Design review of a nanobody against a BPM/SPOP BACK domain-containing protein

Target, a BPM/SPOP BACK domain-containing protein from Cricetidae, possibly a single domain of it: MADAVLAAADKYGLERLKVMCERALCMDLSVENAAHTLFLADLHSAVQLKTQAMDFITARASEVFQTSTWKTVVDSYPHLVNEVCVSLASAQCPFLEPPLKRLKRS

Starting nanobody (VHH): QVQLAESGGGLVQPGGSLRLSCSASGGTDLVHIMGWYRQAPGKQRELVASIGIHFDGKTNYADSVKGRFTISRDNVEKRVYLEMNNLKPEDTAVYYCNAKTFYGSYWGQGTQVTVSS

In silico complex, binder last:
């Protein structure tokens, strides 16, 4: 439902509705849907949702990469794989933090 | 629930042409790729052609049909077409429409294409 409304809001330039849909999709983020949500955000230029989906995937990459939805992204949308890889590299390389400092807010 | 309806199959002589059509209805919001698969007797189902529903509509073709078959889409009507030209007896199969979501696939009931003299 929220994904269909997001598509319509994007098509017809309904920015307030688009933001409401982004928030709803963000609240519903899970390991199983994160890759699909990233795709939807990219497709509809939903910048805030894309950022949140990317952060979620980066924080839980080992789990997300095992899902069938992630395999669909690998097979069909390699530009998104590249973006996730860049985010992972940036999070690990620039920060060089001990794992203990990462937030455990799953 | 995505529902797929195929049409356009039939009997045709070698070198002939057919146009398959598939329409999608129901919960199509999650469909991102549509296409055609075929299954000849005693063989596994194989991809014939696929097309992305979004963006510029990237196409993929089986090597055996390149240059002879063309897949196209009508996103307003949620339809895809397969133009099959220069048909060969080896193209004889049941052709299935396929719609892919991130969570699985939906299939049509199939339409028979027979290429025979």
């Amino acid at each position: 439902m929220a994904d269909a409304v997001l598509a319509a809001a994007d098509k017809y330039g309904l920015e307030r509705l688009k933001v409401m849909c982004e928030r709803a999709l963000c609240m519903d983020l899970s390991v199983e849907n994160a890759a699909h949500t990233l795709f939807l955000a990219d497709l509809h230029s939903a910048v805030q949702l894309k950022t949140q989906a990317m952060d979620f995937i980066t924080a839980r990459a080992s789990e997300v990469f095992q899902t069938s939805t992630w395999k669909t992204v690998v097979d069909s949308y390699p530009h998104l794989v590249n973006e996730v890889c860049v985010s992972l590299a940036s999070a690990q390389c620039p920060f060089l933090e001990p794992p203990l400092k990462r937030l455990k807010r799953s | 629930q995505v529902q797929l309806a195929e049409s356009g199959g039939g009997l045709v002589q070698p070198g002939g042409s057919l146009r398959l059509s598939c329409s999608a209805s129901g919960g199509t919001d999650l469909v991102h790729i549509m296409g055609w698969y075929r299954q000849a007797p005693g063989k596994q189902r194989e991809l014939v052609a696929s097309i992305g529903i979004h963006f510029d509509g990237k196409t993929n073709y089986a090597d055996s049909v390149k240059g002879r078959f063309t897949i196209s889409r009508d996103n307003v009507e949620k339809r895809v077409y397969l133009e099959m030209n220069n048909l060969k007896p080896e193209d004889t199969a049941v052709y299935y429409c396929n719609a892919k979501t991130f969570y699985g696939s939906y299939w049509g009931q199939g339409t028979q294409v027979t290429v025979s003299s």

The site was largely helical, with a nonpolar surface formed by target Phe39, Leu43, Val73 and the loop residue Tyr77, alongside His36, Thr69 and Thr72. Residues are numbered sequentially along each chain, not by an antibody scheme.

In the starting design, Leu30 of the binder's CDR1 lay against target Asp3, while binder His32 met Phe39 and Tyr77 and hydrogen-bonded to the latter. From CDR2, His54 and Phe55 covered target Phe39 and Leu43, with Phe55 also reaching Tyr77. From CDR3, Phe102 sat among target His36, Phe39, Thr69, Thr72, Val73 and Tyr77, and Tyr103 rested on His36 and Thr69, hydrogen-bonding to His36.

All structures and effects described here came from computational prediction, and no binding was measured. Each variant was made from, and compared with, the best design up to that point, called the baseline. Edits always refer to the binder.

Variant 1. Y103V was computed to be strongly unfavorable. The CDR3 tyrosine had offered target His36 and Thr69 a broad ring, and His36 a hydrogen bond. Valine is short and has no polar side-chain group, so it probably could supply neither, and the complex had no reliable predicted arrangement.

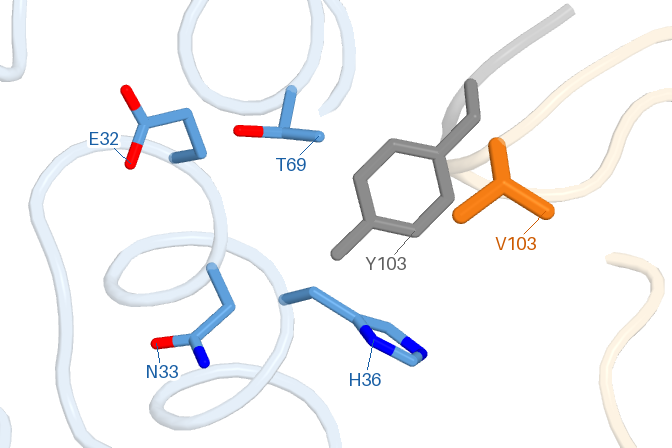
Y103V is shown near target His36 and Thr69, with the old side chain in gray, the new one in orange and target residues in blue. Dashes in these pictures mark polar contacts in a single prediction; a bond that most other predictions lack is treated as absent in the text.

Variant 2. With F102S, predicted binding was greatly reduced. The phenylalanine had bridged the target's His36 and Phe39 on one side and Thr69, Thr72, Val73 and Tyr77 on the other. A small, polar serine would leave most of that space empty, a likely reason that no dependable pose emerged.

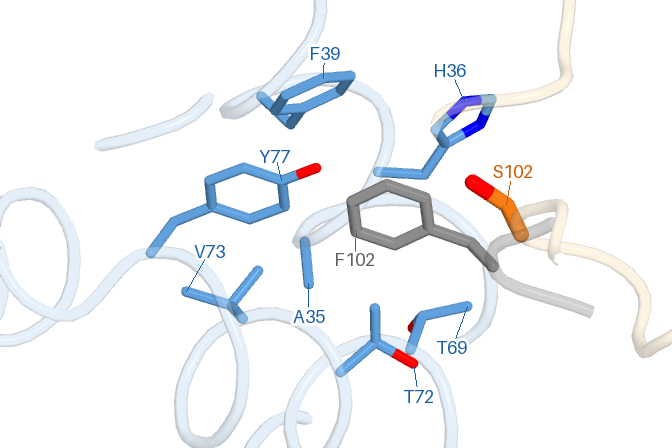
F102S is overlaid on the baseline pose among target His36, Phe39, Val73 and Tyr77.

Variant 3. D29Y/F102T/Y103N was also computed to be highly unfavorable. Binder Asp29 had only grazed target Ala4, whereas the other edits replaced the CDR3 rings around target His36 with small polar groups. Losing those rings was the more plausible cause of the uncertain placement, though the edits could not be separated.

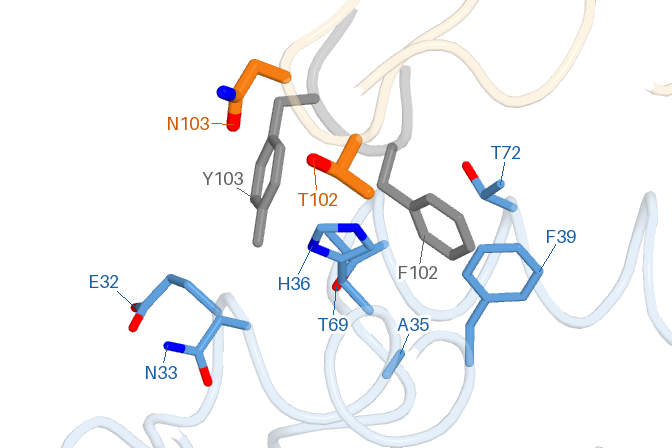
F102T and Y103N are overlaid on the baseline pose near target His36, Phe39 and Thr69.

Variant 4. Predicted binding fell sharply with L30D/F55W/Y103L, and the binder's position became uncertain. The edits put a negative charge near the acidic target Asp3, set a larger ring against target Phe39, Leu43 and Tyr77, and removed the group that hydrogen-bonded to target His36. Repulsion, crowding or the missing bond could each have contributed.

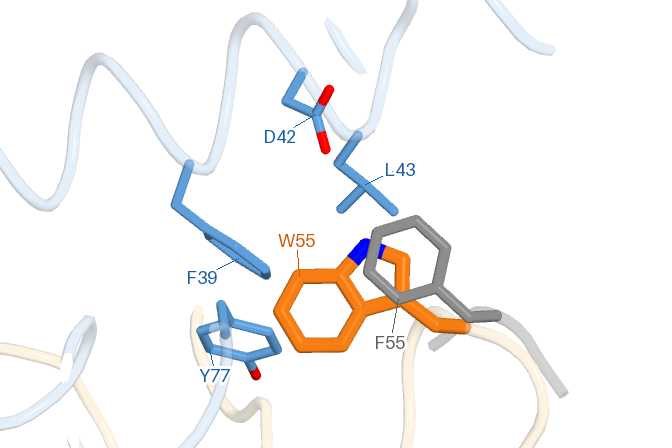
F55W is overlaid on the baseline pose beside target Phe39, Asp42, Leu43 and Tyr77.

Variant 5. F55S greatly reduced predicted binding on its own. The CDR2 phenylalanine had covered the hydrophobic patch of target Phe39, Leu43 and Tyr77, which serine is too short to shield. No trustworthy pose remained, suggesting that this patch needed a substantial nonpolar surface against it.

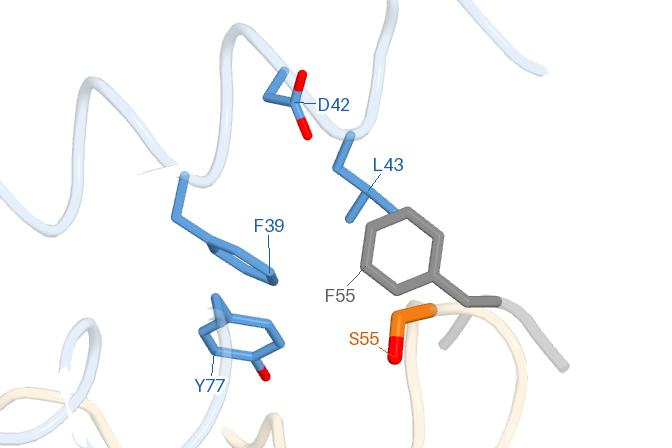
F55S is shown with target Phe39, Asp42, Leu43 and Tyr77.

Variant 6. L30I was computed to be unfavorable, though less severely than the preceding edits. Leucine had rested against target Asp3, and isoleucine only brushed it. Branching closer to the backbone may have suited CDR1 less well, but this small contact change did not clearly explain the result.

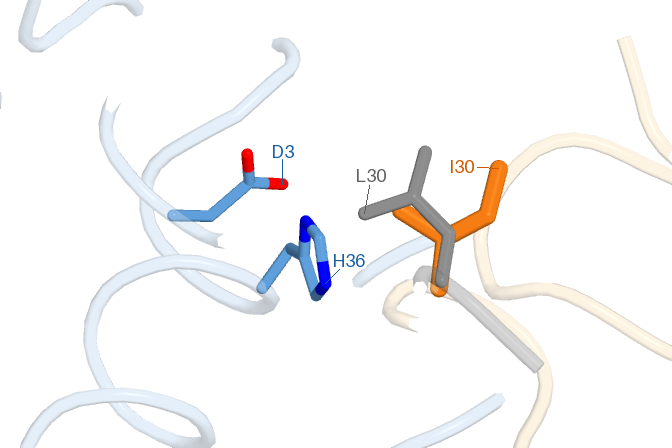
L30I is shown with target Asp3 and His36.

Variant 7. For H32K, predicted binding was much reduced, with no well-defined docking position. The CDR1 histidine had lain against target Phe39 and Tyr77 and hydrogen-bonded to Tyr77. Lysine can donate hydrogen bonds, but its flexible, charged chain was probably a poor substitute for a compact ring beside these aromatics.

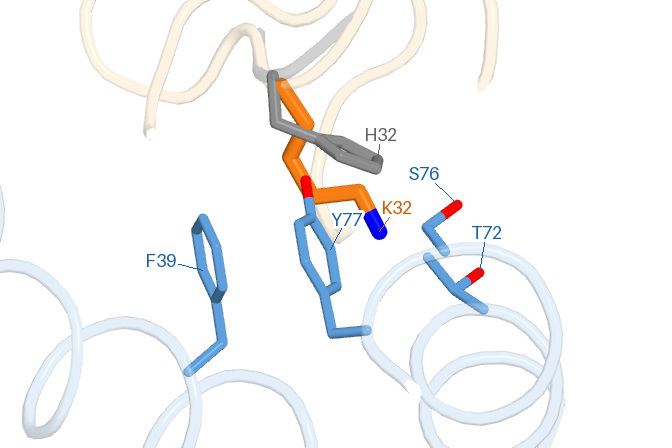
H32K is overlaid on the baseline pose near target Phe39, Ser76 and Tyr77.

Variant 8. L30F/I33L/F102L proved strongly unfavorable in the computation and yielded no credible pose. The CDR1 edits altered the contact with target Asp3 and a marginal one with target Ser76. Leucine at 102 kept the hydrophobic character but lost the flat ring that had met target His36, Phe39 and Tyr77, making it a likely but unproven contributor.

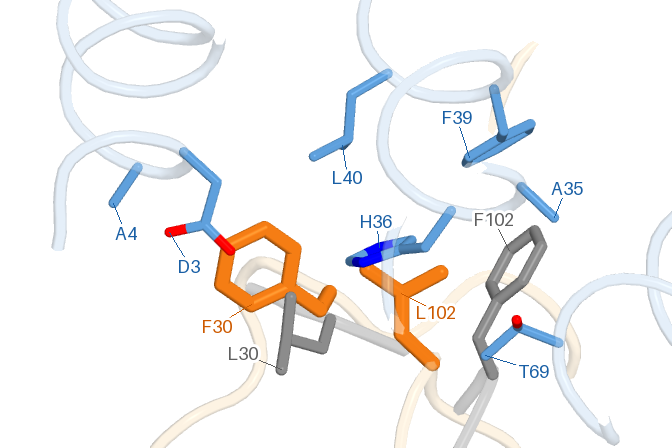
F102L and L30F are overlaid on the baseline pose near target Asp3, His36 and Phe39.

Variant 9. F102M alone greatly reduced predicted binding. Methionine is nonpolar and fairly close to phenylalanine in size, yet the binder no longer had a reliable position. The space bounded by target His36, Phe39, Val73 and Tyr77 therefore seemed to need the shape and rigidity of a ring as well as hydrophobicity.

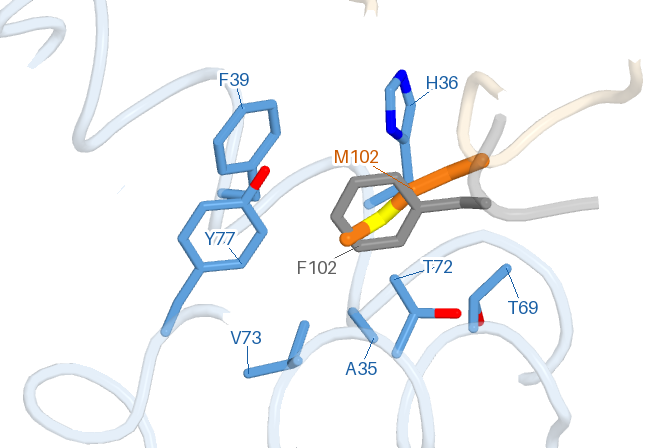
F102M is shown among target His36, Phe39, Thr69, Thr72, Val73 and Tyr77.

Variant 10. I33P/F102W/Y103R was computed to be very unfavorable, leaving the pose unresolved. Proline could have distorted CDR1 near target Ser76, tryptophan could have overfilled the phenylalanine's space, and arginine brought a charge to target His36 and Thr69. With these edits combined, the result did not establish whether a larger ring could fit at 102.

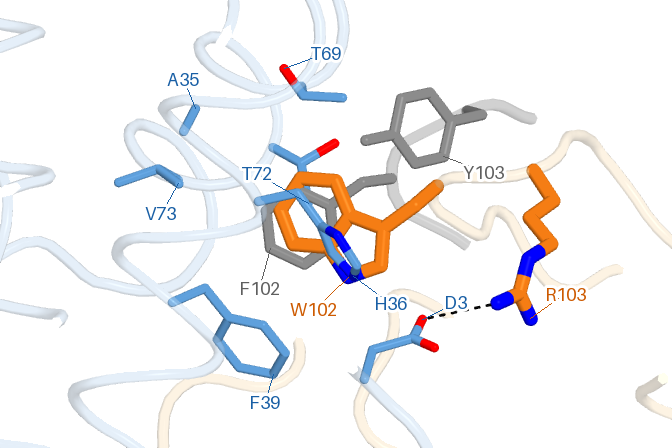
F102W and Y103R are shown near target His36, Phe39, Thr69 and Val73.

Variant 11. A large reduction in predicted binding followed D29E/H32R/F102M. The edit near target Ala4 was conservative, but the others removed rings that had both touched target Phe39 and Tyr77. Since F102M had been enough to unsettle the pose by itself, the same uncertainty here revealed little about the CDR1 edits.

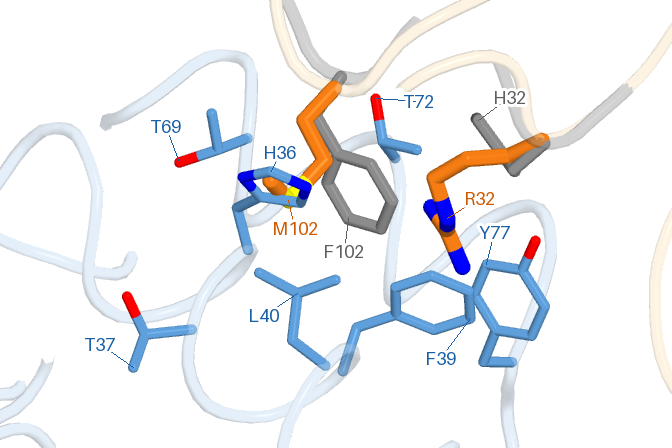
F102M and H32R are overlaid on the baseline pose near target His36, Phe39 and Tyr77.

Variant 12. F55Y/F102L/Y103R was computed to be markedly unfavorable, and no convincing complex formed. Tyrosine at 55 retained a ring for target Phe39, Leu43 and Tyr77, while both CDR3 rings beside target His36 and Thr69 were lost. The CDR3 edits were chemically more drastic and could have masked any effect of the added hydroxyl.

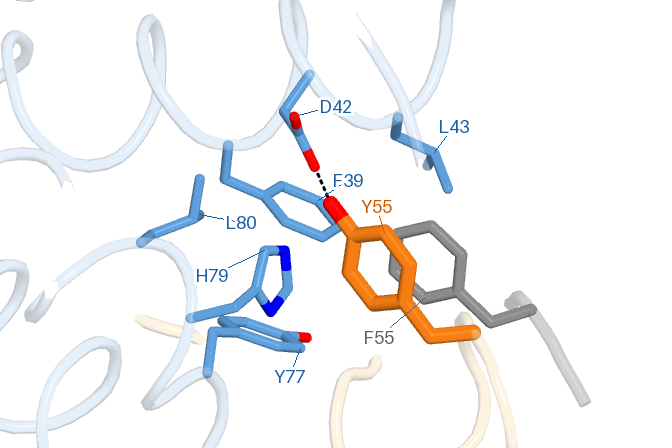
F55Y is shown with target Phe39, Asp42, Leu43, Tyr77, His79 and Leu80.

Variant 13. D29G/F55E/F102L left predicted binding far below the baseline, again without a settled pose. Glutamate put a charge against the target's hydrophobic Phe39 and Leu43, near the like-charged Asp42. Leucine removed the central CDR3 ring, and glycine may have loosened CDR1 near target Ala4. Their individual effects remained unknown.

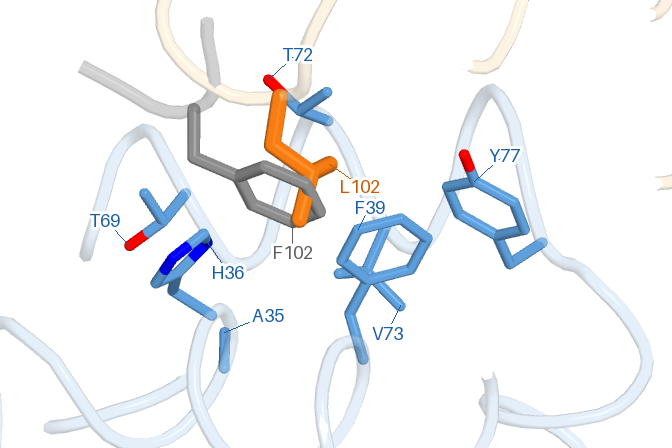
F102L is shown among target His36, Phe39, Thr69, Val73 and Tyr77.

Variant 14. With L30A/I33V/F55Y, predicted binding was improved. Binder Tyr55 kept the ring's contacts with target Phe39, Leu43 and Tyr77, reached His79 and formed a hydrogen bond to Asp42. Its hydroxyl apparently suited the polar rim of this hydrophobic patch. The smaller Ala30 and Val33 made no persistent target contact, so the earlier contacts with Asp3 and Ser76 were dispensable in this combination. Tyr55 offered the clearest explanation, although no variant isolated it. All three edits entered the new baseline.

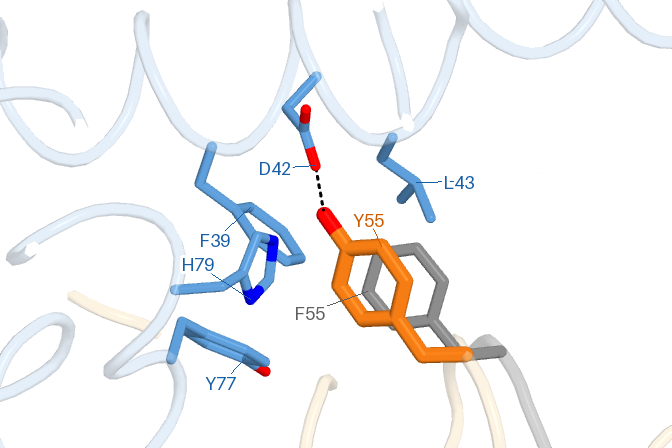
F55Y is shown with target Phe39, Asp42, Leu43, Tyr77 and His79.

Variant 15. G52L was computed to be favorable. Glycine at this CDR2 position had made no lasting contact with the target, whereas leucine reached target Tyr77. The gain plausibly came from burying more of a ring already met by binder His32, Tyr55 and Phe102. This edit was carried forward, joining L30A/I33V/F55Y in the baseline.

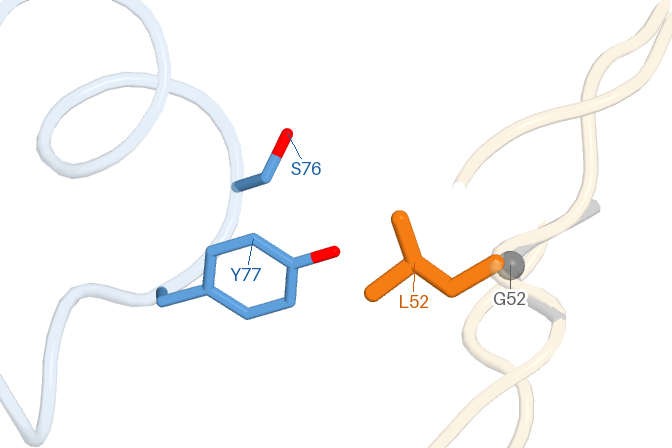
G52L is shown beside target Ser76 and Tyr77.

Variant 16. Y103P sharply reduced predicted binding. The tyrosine's hydrogen bond to target His36 and its packing with His36 and Thr69 gave way to a faint contact with target Ser68. Binder His54 also lost its contact with target Phe39, suggesting that the missing ring, or proline's constraint on the backbone, affected the fit beyond CDR3.

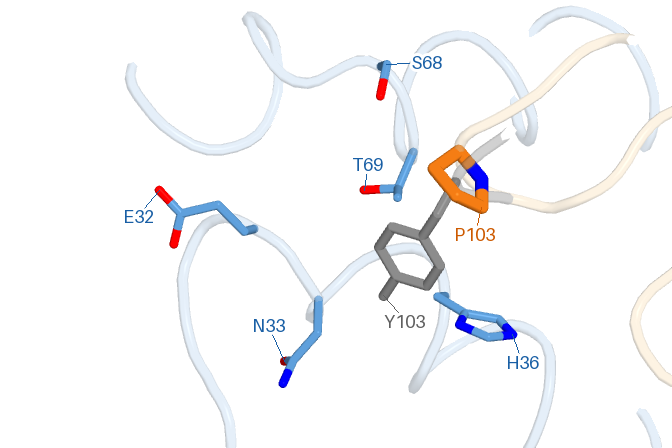
Y103P is shown near target His36, Ser68 and Thr69.

Variant 17. H32L was computed to be strongly unfavorable. Leucine still lay against target Phe39 and Tyr77, but its hydrogen bond to Tyr77 was a backbone one. Binder His54 gained packing and a backbone hydrogen bond with Tyr77, and binder Lys100 formed a salt bridge with target Asp75, while binder Phe102 lost contact with Tyr77. These changes did not readily explain so large a drop. Together with H32K, they suggested that histidine's polar ring helped seat the loops around Tyr77.

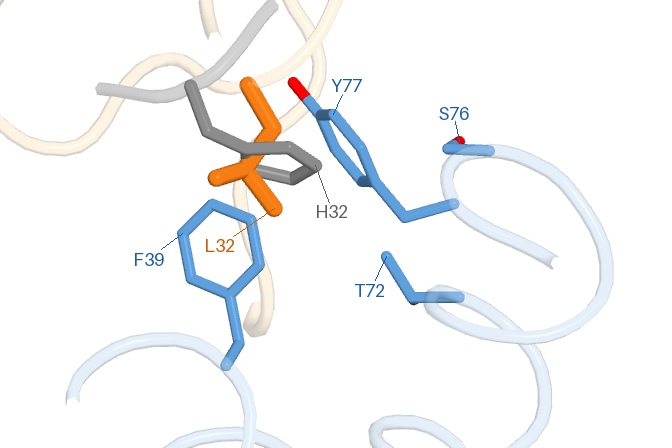
H32L is shown with target Phe39, Thr72, Ser76 and Tyr77.

Variant 18. Predicted binding was reduced by Y103Q, though not drastically. Glutamine made only slight contact with target His36, keeping neither the hydrogen bond nor the packing against target Thr69. As with valine and proline, the loss suggested that tyrosine's reach and flat surface mattered, and that hydrogen-bonding capacity alone was insufficient.

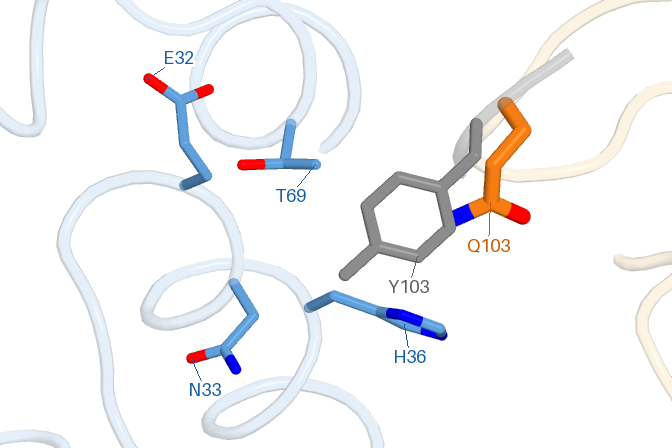
Y103Q is shown with target Glu32, Asn33, His36 and Thr69.

Variant 19. Y55F/F102M/Y103P was computed to be highly unfavorable and gave no reliable pose. It removed the hydroxyl that bonded to target Asp42, along with both CDR3 rings around target His36. F102M and Y103P had each been very damaging alone, so the cost of reverting position 55 could not be judged.

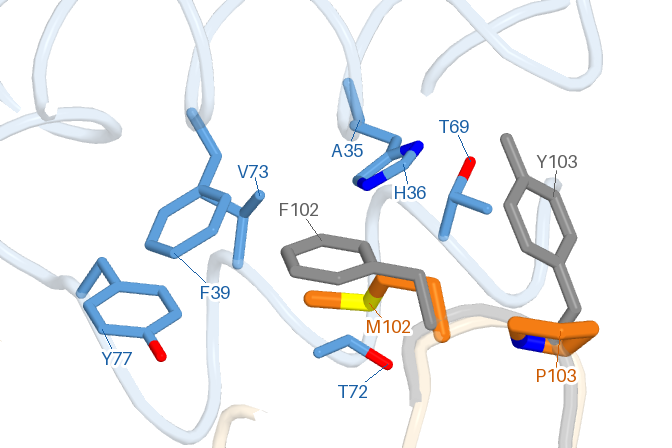
F102M and Y103P are overlaid on the baseline pose near target His36, Phe39, Thr69 and Tyr77.

The best design overall was variant 15, which carried L30A/I33V/G52L/F55Y. Its predicted binding was greatly improved over the starting design, and its interface was modelled with confidence.

Final sequence: QVQLAESGGGLVQPGGSLRLSCSASGGTDAVHVMGWYRQAPGKQRELVASILIHYDGKTNYADSVKGRFTISRDNVEKRVYLEMNNLKPEDTAVYYCNAKTFYGSYWGQGTQVTVSS

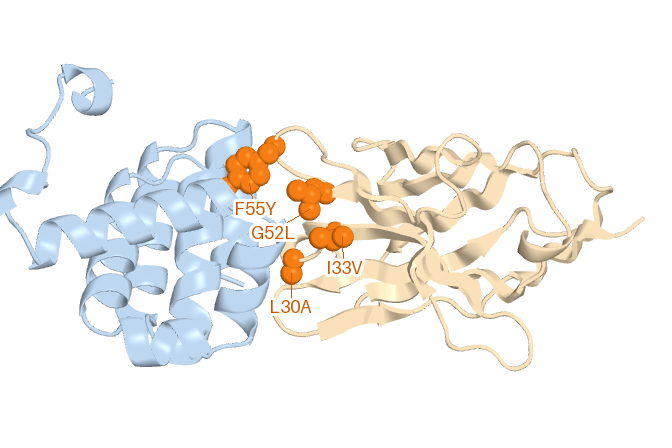
The whole final complex is shown with the target in pale blue, the binder in pale orange and the side chains that differ from the start as orange spheres.

For this target, the predictions favored a cluster of rings around target Phe39 and Tyr77, with hydrogen bonds at its edges. In the binder's CDR3, they favored phenylalanine at 102, filling the space between target His36, Phe39, Thr69, Thr72, Val73 and Tyr77, and tyrosine at 103, covering His36 and Thr69 and bonding to His36. In CDR1, they favored histidine at 32, which combined ring packing with a hydrogen bond to target Tyr77.

In the binder's CDR2, the predictions favored hydrophobic leucine over glycine at 52, against target Tyr77, and an aromatic ring at 55, over target Phe39 and Leu43. Tyrosine there also reached target Asp42 and His79, although its predicted benefit appeared only alongside the small side chains at binder positions 30 and 33. Binder His54 contacted target Phe39 and Leu43 but was never varied.

The predictions disfavored serine at binder position 55, serine or methionine at 102, valine, proline or glutamine at 103, lysine or leucine at 32, and isoleucine at 30. They favored keeping the central rings intact and extending contact outward from them.